# Fitting a minibinder to an ArsR-type helix-turn-helix protein

The binder covered a mostly helical surface of the target, an HTH arsR-type domain-containing protein from the Terrabacteria group. This surface mixed hydrophobic side chains with acidic and other polar ones, and the 70-residue minibinder faced it mainly with three β-strands.

Target sequence: MAEENATSQPTHAVCESDGMPEEELLYDLADLFKVFSDTTRIKILYALMSDELSVNDLAEAIGTSQSAVSHQLRILKQSHLVKFRRDGRNIHYSLADDHVLTILDQGLTHICE

Starting binder: PKILKSFTIKNKDGYKVDVEIYRKDGKLKANLTPEDPKKKAPFGVGMFKVDGKFYLFHYNRKRYFIILLQ

Folding the sequences together gives this model.
């Protein structure tokens, strides 16, 4: 069976193009939605849509502490939704997944129907 | 209405939407002017500040959302 593994995800997850997702894939999907089930993480994801931001910038934008933002960024990074780069002593975060806006848009659309 | 804030959202493809924020009946509202009203606009996100508070602006083809971040 020939398969092409897109390089968009460094994770263990494997997605087959045909048929129903296997039970393991459904667990991964559920875990993804758990990451979206926190308002602070949603606010961070939205703030990163148009530009890279530091922890300090995110804390200012969403009105919480830098330690709270750092905690949530660790979770988002572990889930491969954000990435970072170092610029001297500063760490800049950005989105690692270009589907985040689409997921949030569909959720908001559903809620407001 | 009195315009509180004006800005442009440029999506990842470079498509621009101009946004004017105003207040009506105590609520923030927006006028959106896409660069080409005949083209199907994708969705986009921007952030703006009014009265010292940060807000998220999110639009899609049907509507927009203004969400207080703080």
């Amino acid at each position: 069976m020939a398969e092409e593994n897109a390089t968009s995800q460094p994770t263990h997850a494997v997605c087959e193009s045909d048929g129903m997702p296997e039970e393991e894939l459904l667990y991964d999907l559920a875990d993804l939605f758990k990451v979206f089930s926190d308002t602070t993480r949603i606010k961070i994801l939205y703030a990163l849509m148009s530009d890279e931001l530091s922890v300090n910038d995110l804390a200012e934008a969403i009105g919480t502490s830098q330690s709270a933002v750092s905690h949530q960024l660790r979770i988002l990074k572990q889930s491969h939704l954000v990435k970072f780069r170092r610029d001297g002593r500063n760490i800049h975060y950005s989105l690692a997944d270009d589907h985040v806006l689409t997921i949030l848009d569909q959720g908001l659309t559903h809620i407001c129907e | 209405p009195k315009i509180l804030k004006s800005f442009t959202i440029k999506n990842k493809d470079g498509y621009k939407v101009d946004v004017e924020i105003y207040r009506k009946d105590g609520k923030l509202k927006a006028n959106l002017t896409p660069e080409d009203p005949k083209k199907k606009a994708p969705f986009g996100v921007g952030m703006f500040k009014v009265d010292g508070k940060f807000y998220l602006f999110h639009y899609n083809r049907k509507r927009y959302f203004i969400i207080l971040l703080q």

All structures and effects on binding described here were computed, not measured. Each mutant was made from the incumbent, the best design up to that point, and compared with it. Residues belong to the binder unless labelled as the target's.

## 1. F54Y+Q70N

F54, on strand 5, lay against target E60 and A61, while the terminal Q70 grazed target residues 60–63. Carrying F54Y+Q70N, the binder was predicted to bind better, and it became the incumbent. Y54 kept the ring packing and added a hydrogen bond to target E60. N70 bonded to that glutamate's backbone and rested on target I62. Either mutation could have supplied the gain.

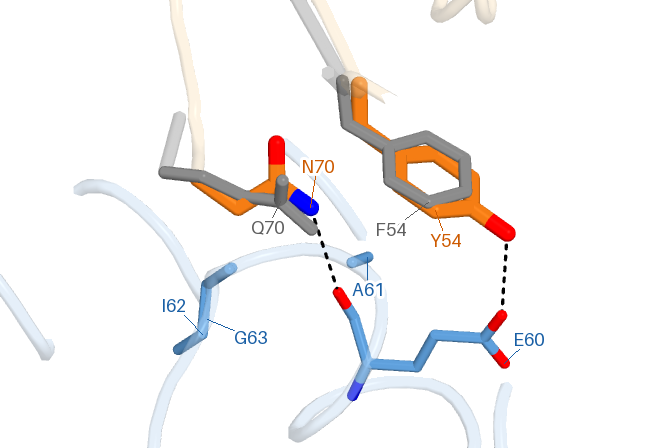
F54Y and Q70N beside target E60, A61, I62 and G63, with old side chains gray, new ones orange and target residues blue. Dashes in these pictures mark polar contacts in a single prediction; a bond that most other predictions lack is treated as absent in the text.

## 2. M47V+R63M

M47, on strand 4, contacted target A47 and A61; R63, on strand 6, hydrogen-bonded to the backbone of target C112. M47V+R63M was a predicted loser and was dropped. No reliable pose emerged. Valine may have been too short to reach the alanines, and methionine lacked arginine's hydrogen-bond donors.

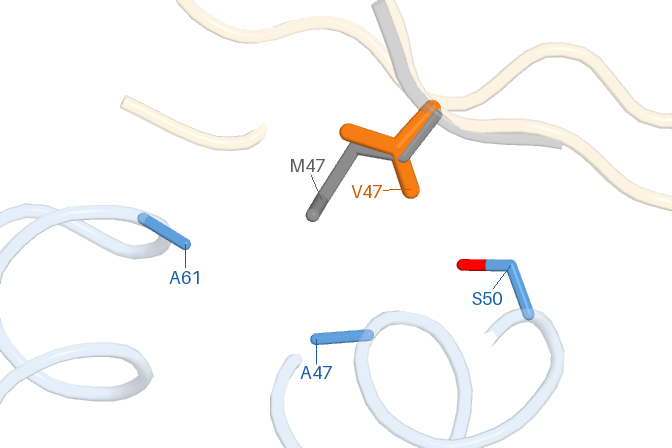
M47V near target A47, S50 and A61.

## 3. L68Q+N70M

L68, on strand 6, only brushed target K43, whereas N70 engaged target E60 and I62. Predicted binding strength for L68Q+N70M was far below the incumbent's. The binder's placement became uncertain, perhaps because methionine could not replace the asparagine hydrogen bond or because glutamine unsettled the strand.

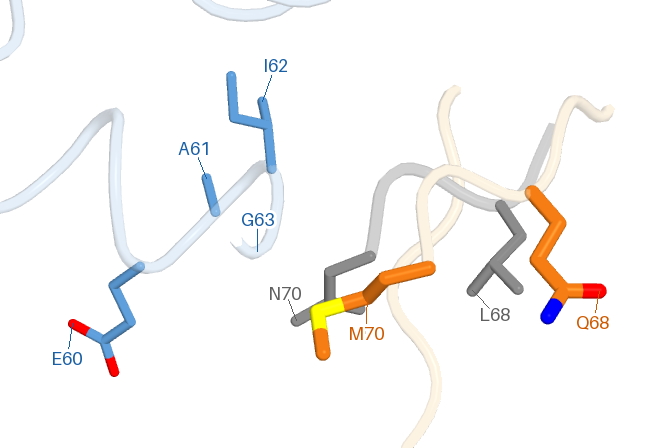
L68Q and N70M, with target E60, A61, I62 and G63.

## 4. F43I+V45A

On strand 4, F43 covered target L101, T102 and D105, and V45 touched target Y46, M49 and L101. F43I+V45A yielded a tighter binder in the model and was kept. I43 retained the ring's partners, while A45 touched only target Y46 and M49. Smaller side chains may have let the sheet sit more comfortably, although hydrogen bonds from N60 to target T109 and from R63 to target C112 disappeared.

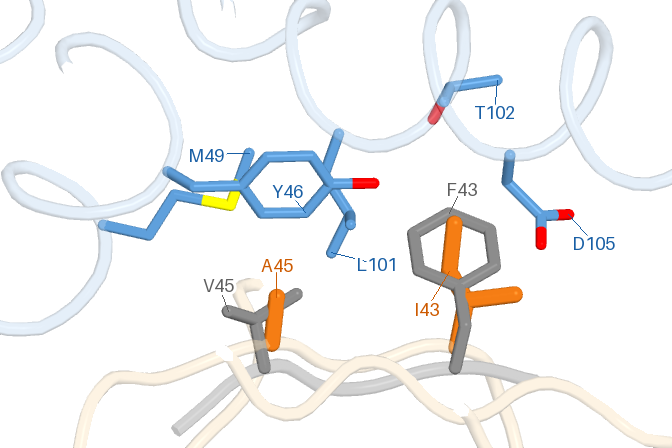
F43I and V45A against target Y46, M49, L101, T102 and D105.

## 5. L56V+Y59F

On strand 5, L56 leaned on target Y46, and Y59 had no persistent target contact. For L56V+Y59F, the computed verdict was neutral, so the incumbent stayed. V56 only skimmed target Y46 and A47, and F59 remained uninvolved. Gains elsewhere, including a salt bridge from K12 to target D98, may have offset reduced packing by I43 and A45.

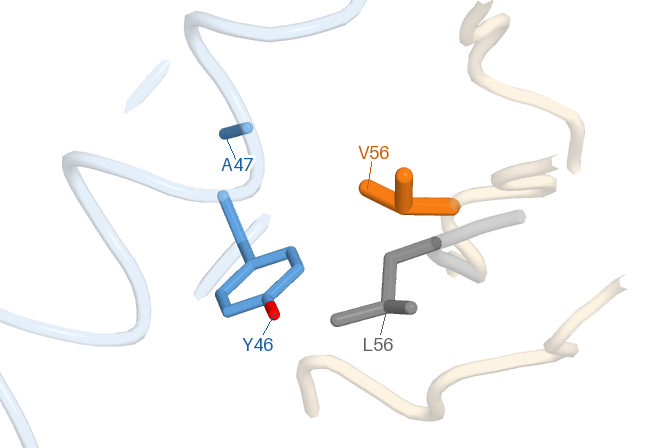
L56V beside target Y46 and A47.

## 6. G44R+R63I

G44, on strand 4, was marginally in contact with target L101, as R63 now was with target C112. Carrying G44R+R63I, the binder was expected to bind far worse, and it could not be docked with confidence. A long, charged side chain in place of glycine may have crowded the interface, though R63I could also have contributed.

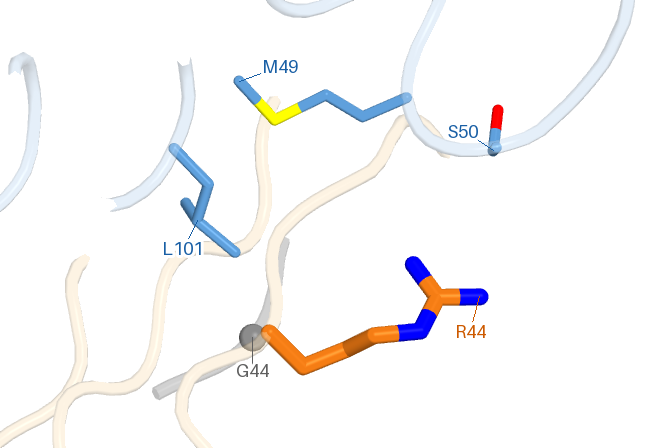
G44R near target M49, S50 and L101.

## 7. I43F+G44Y

I43 sat on target L101, T102 and D105, with G44 at the fringe of target L101. I43F+G44Y was a heavy loser in the prediction and gave no dependable pose. Since earlier designs had accommodated F43, the bulky tyrosine at 44 was the likelier cause.

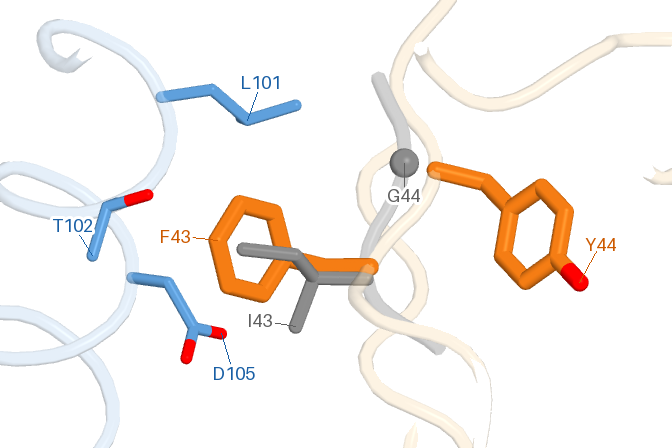
I43F and G44Y beside target L101, T102 and D105.

## 8. K12L+Y54N

K12, in a loop, grazed target D98; Y54 covered target E60 and A61 and hydrogen-bonded to the glutamate. Modelled binding strength for K12L+Y54N was much lower than the incumbent's. L12 made only glancing contacts, and N54 reached target A61 alone. Losing both the packing and the bond to target E60 probably mattered.

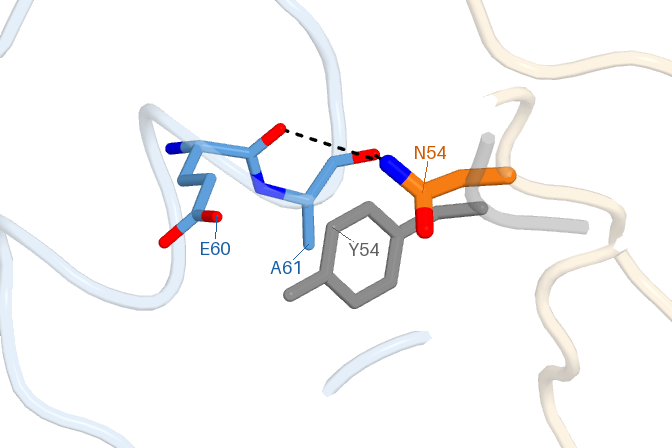
Y54N beside target E60 and A61.

## 9. I43L+N70D

I43 contacted target L101, T102 and D105, while N70 by now simply rested on target I62. I43L+N70D yielded a looser predicted binder and was discarded. Leucine kept the same partners, but D70 scarcely met the target. Negative charge near target E60 may have been unwelcome, although leucine's different shape could not be excluded.

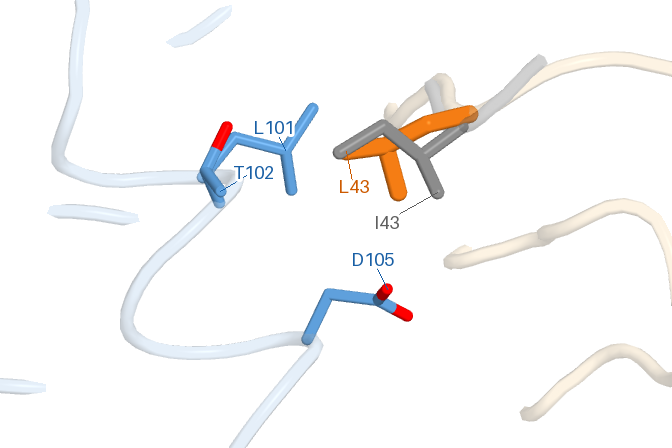
I43L against target L101, T102 and D105.

## 10. Y54M+R63F

Y54 engaged target E60 and A61, and R63 lightly touched target C112. For Y54M+R63F, the computed verdict was strongly unfavorable. M54 kept only target A61. F63 settled against target T109 and E113, and salt bridges formed from K12 to target D98 and from K62 to target E113. These additions apparently could not replace what the original side chains had provided.

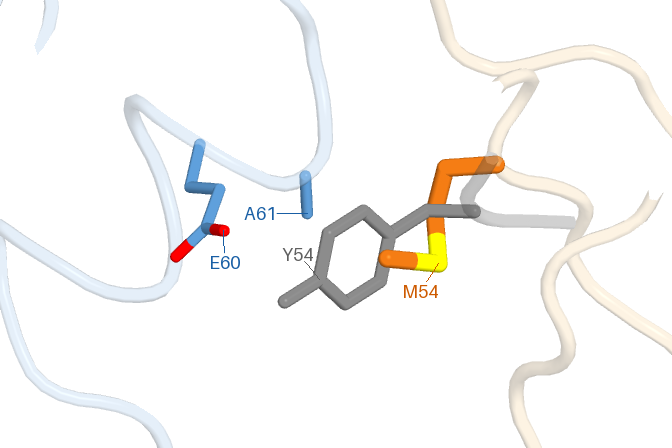
Y54M beside target E60 and A61.

## 11. A45Y+R63E

A45 nestled against target Y46 and M49, with R63 at the edge of target C112. Carrying A45Y+R63E, the binder was predicted to bind far worse, and no credible pose was found. Tyrosine plausibly overfilled the space at 45, while glutamate brought negative charge toward the target's acidic C-terminus.

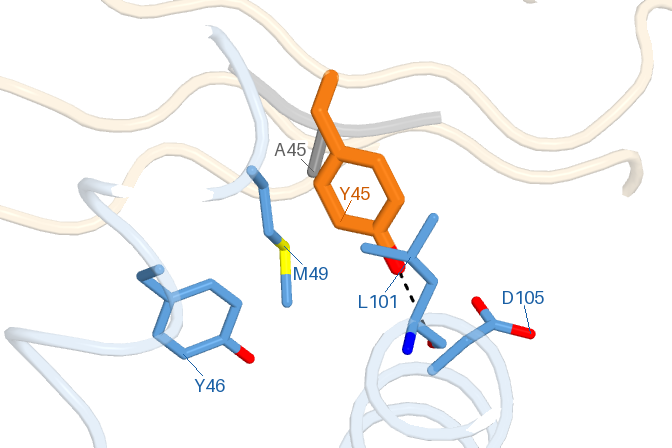
A45Y among target Y46, M49, L101 and D105.

## 12. K12M+Y54D

K12 lay just within reach of target D98, and Y54 donated its hydrogen bond to target E60. K12M+Y54D was a predicted loser by a wide margin, with its binding mode unresolved. Aspartate removed the ring and probably placed like charges side by side, though the effect of K12M was not separated.

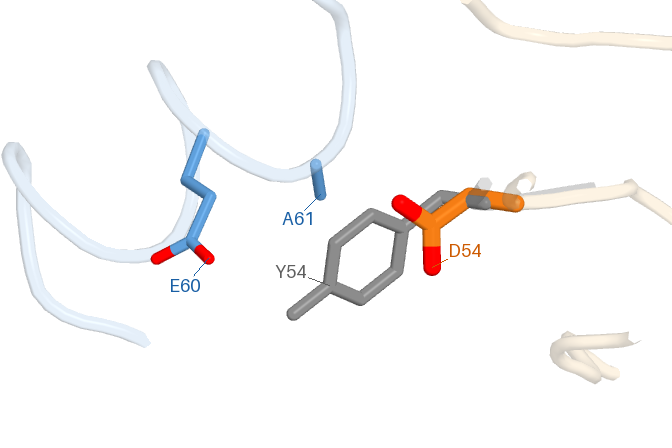
Y54D near target E60 and A61.

## 13. K12E+L69M

K12 brushed target D98, while L69, in the C-terminal loop, lay against target K43 and bonded to it through its own backbone. Predicted binding strength for K12E+L69M was higher, making this mutant the incumbent. M69 preserved both interactions, E12 merely grazed target T102, and I43 lost its packing on that threonine. The contacts did not explain the gain.

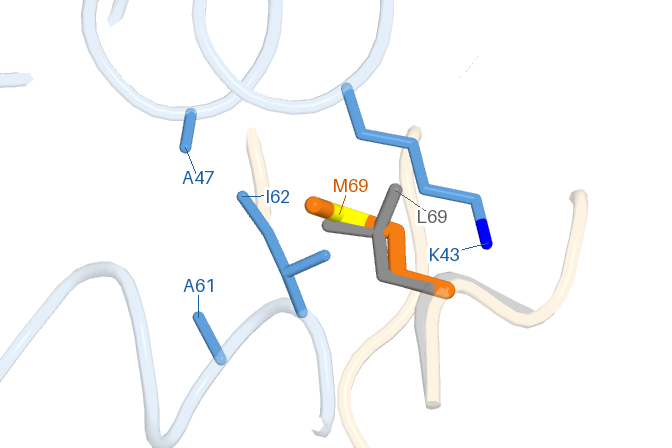
L69M near target K43, A47, A61 and I62.

## 14. G46A+L56V

G46, on strand 4, skimmed target Y46 and S50, and L56 rested on the same tyrosine. G46A+L56V yielded a tighter modelled binder and was carried forward. A46 only brushed target S50, and V56 stayed on target Y46. Meanwhile I43 regained target T102, and A45 and H58 closed onto target L101, although H58 left target L108. Both substitutions suit a β-strand better than the residues they replaced and may have steadied the sheet. L56V had been neutral alongside Y59F, hinting that G46A or the changed background mattered.

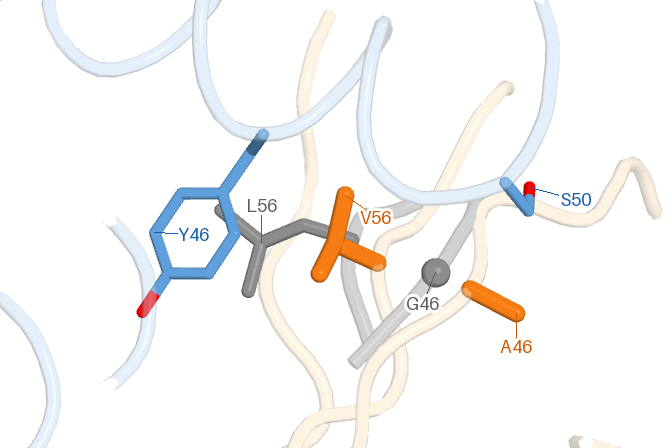
G46A and L56V beside target Y46 and S50.

## 15. N60T+M69L

N60, on strand 5, both packed against and hydrogen-bonded to target D105; M69 contacted target K43 and A47. For N60T+M69L, the computed verdict was unfavorable. T60 kept the bond but lost the packing, and L69 held target K43 while trading target A47 for I62. Threonine's shorter reach was a possible cause.

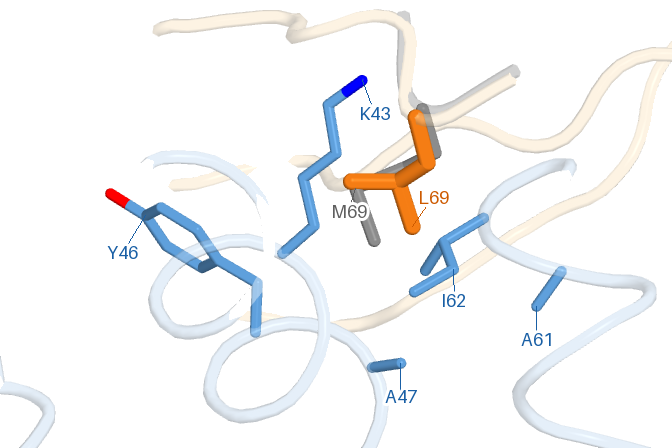
M69L near target K43, Y46, A47, A61 and I62.

## 16. E12R+M69L

E12 sat near the like-charged target D98, and M69 lay on target K43 and A47. Carrying E12R+M69L, the binder was expected to bind far worse. R12 formed a salt bridge with target D98, and L69 added target A61. However, I43, A45 and M47 lost target T102, L101 and A47, respectively, suggesting a costly shift of strand 4.

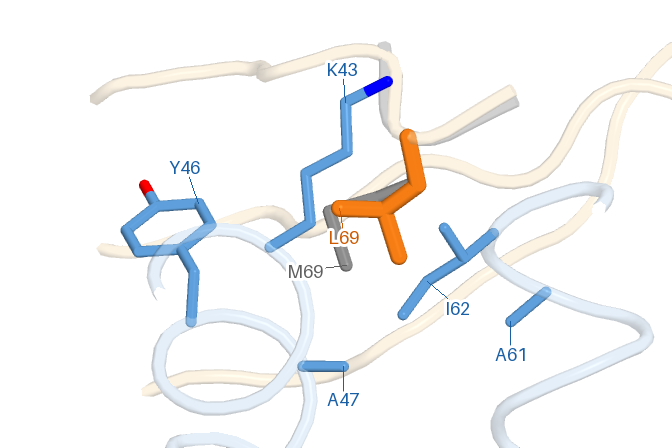
M69L with target K43, Y46, A47, A61 and I62.

## 17. I9T+E12R

I9, on strand 1, had no lasting target contact, and E12 neighbored target D98. I9T+E12R was a large predicted loser. T9 stayed off the interface and R12 again paired with target D98, while I43 lost target T102, and A45 and H58 lost target L101. The bridge may have come at the expense of central packing, or threonine may have weakened the fold.

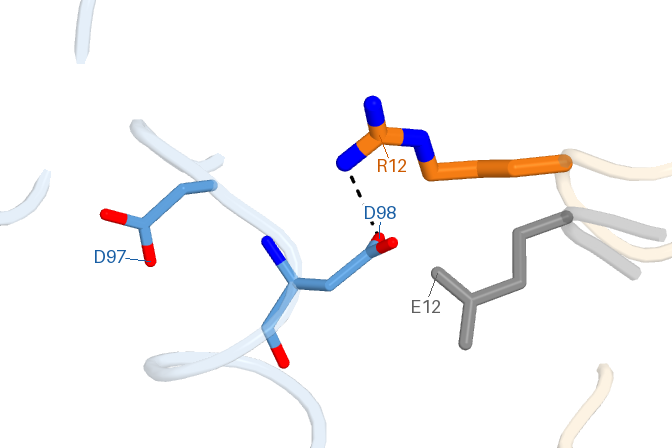
E12R beside target D97 and D98.

## 18. F65Y+M69L

F65, on strand 6, covered target L108 and C112, while M69 touched target K43 and A47. Modelled binding strength for F65Y+M69L was level with the incumbent's, so it was not adopted. Y65 kept the same partners without adding a hydrogen bond, and L69 contacted target K43 and I62. M69L alone therefore seemed unlikely to explain the earlier losses.

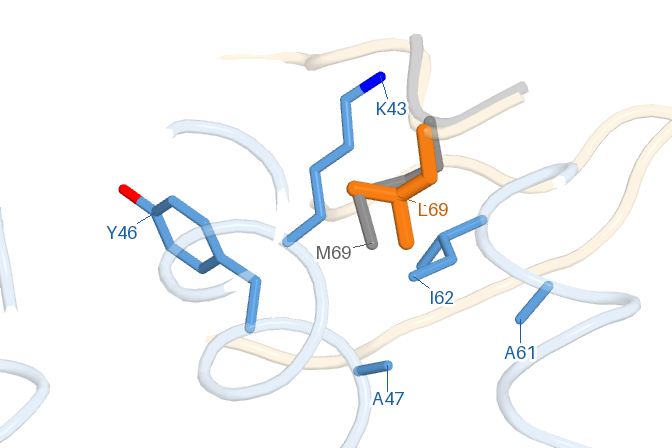
M69L alongside target K43, Y46, A47, A61 and I62.

## 19. E12R+P42S

E12 lay close to target D98, and P42, in a loop, made no sustained target contact. E12R+P42S yielded a predicted equivalent of the incumbent, which was retained. S42 stayed clear of the target. R12 hydrogen-bonded to target T102 and the backbone of target D98, with no salt bridge and no loss of central packing. Arginine's effect thus appeared to depend on its context.

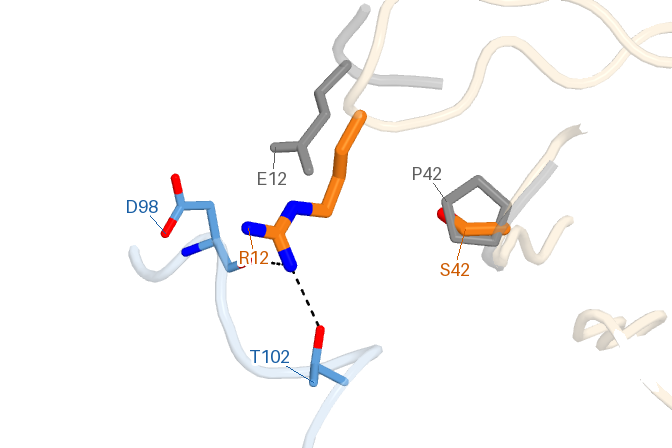
E12R and P42S, with target D98 and T102.

## What the target wants from a binder

The best design was mutant 14, which carried K12E+F43I+V45A+G46A+F54Y+L56V+L69M+Q70N. It had a confidently modelled interface and was predicted to bind far better than the start.

Final binder: PKILKSFTIKNEDGYKVDVEIYRKDGKLKANLTPEDPKKKAPIGAAMFKVDGKYYVFHYNRKRYFIILMN

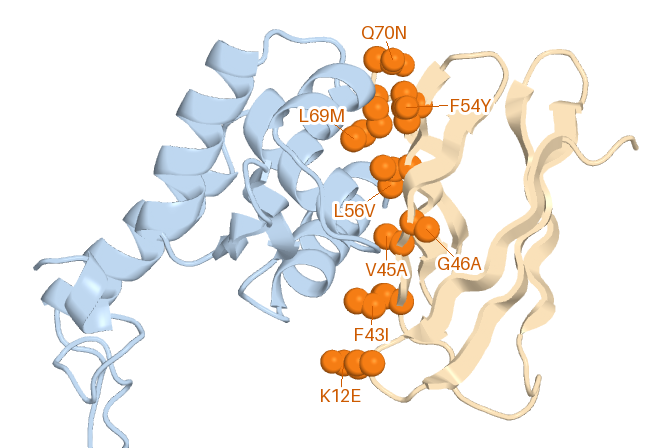
The final complex, with the target pale blue, the binder pale orange and side chains that differ from the start as orange spheres.

Because mutations came in pairs, preferences at single positions remained inferences. The predictions favored compact hydrophobic side chains at the center: I43 and A45 over target L101 and its neighbors, A46 beside them, and V56 on target Y46. H58 and N60 supplied polar partners for target D105, with H58 also bonding to target Y46.

Around this center, the predictions favored tyrosine at 54 for target E60 and A61, an aromatic ring at 65 for target L108 and C112, and long, flexible methionines at 47 and 69 near target A47. I67 added packing on target Y46, and the uncharged N70 rested on target I62. R63 regained its bond to the backbone of target C112, and every mutant that replaced it fared worse.

The predictions argued against bulk at 44 or 45, loss of the ring at 54, and acidic residues at 54, 63 or 70. Charge pairing was not enough by itself: no mutant with a salt bridge from position 12 to target D98 improved predicted binding, and each gave up some packing along strand 4.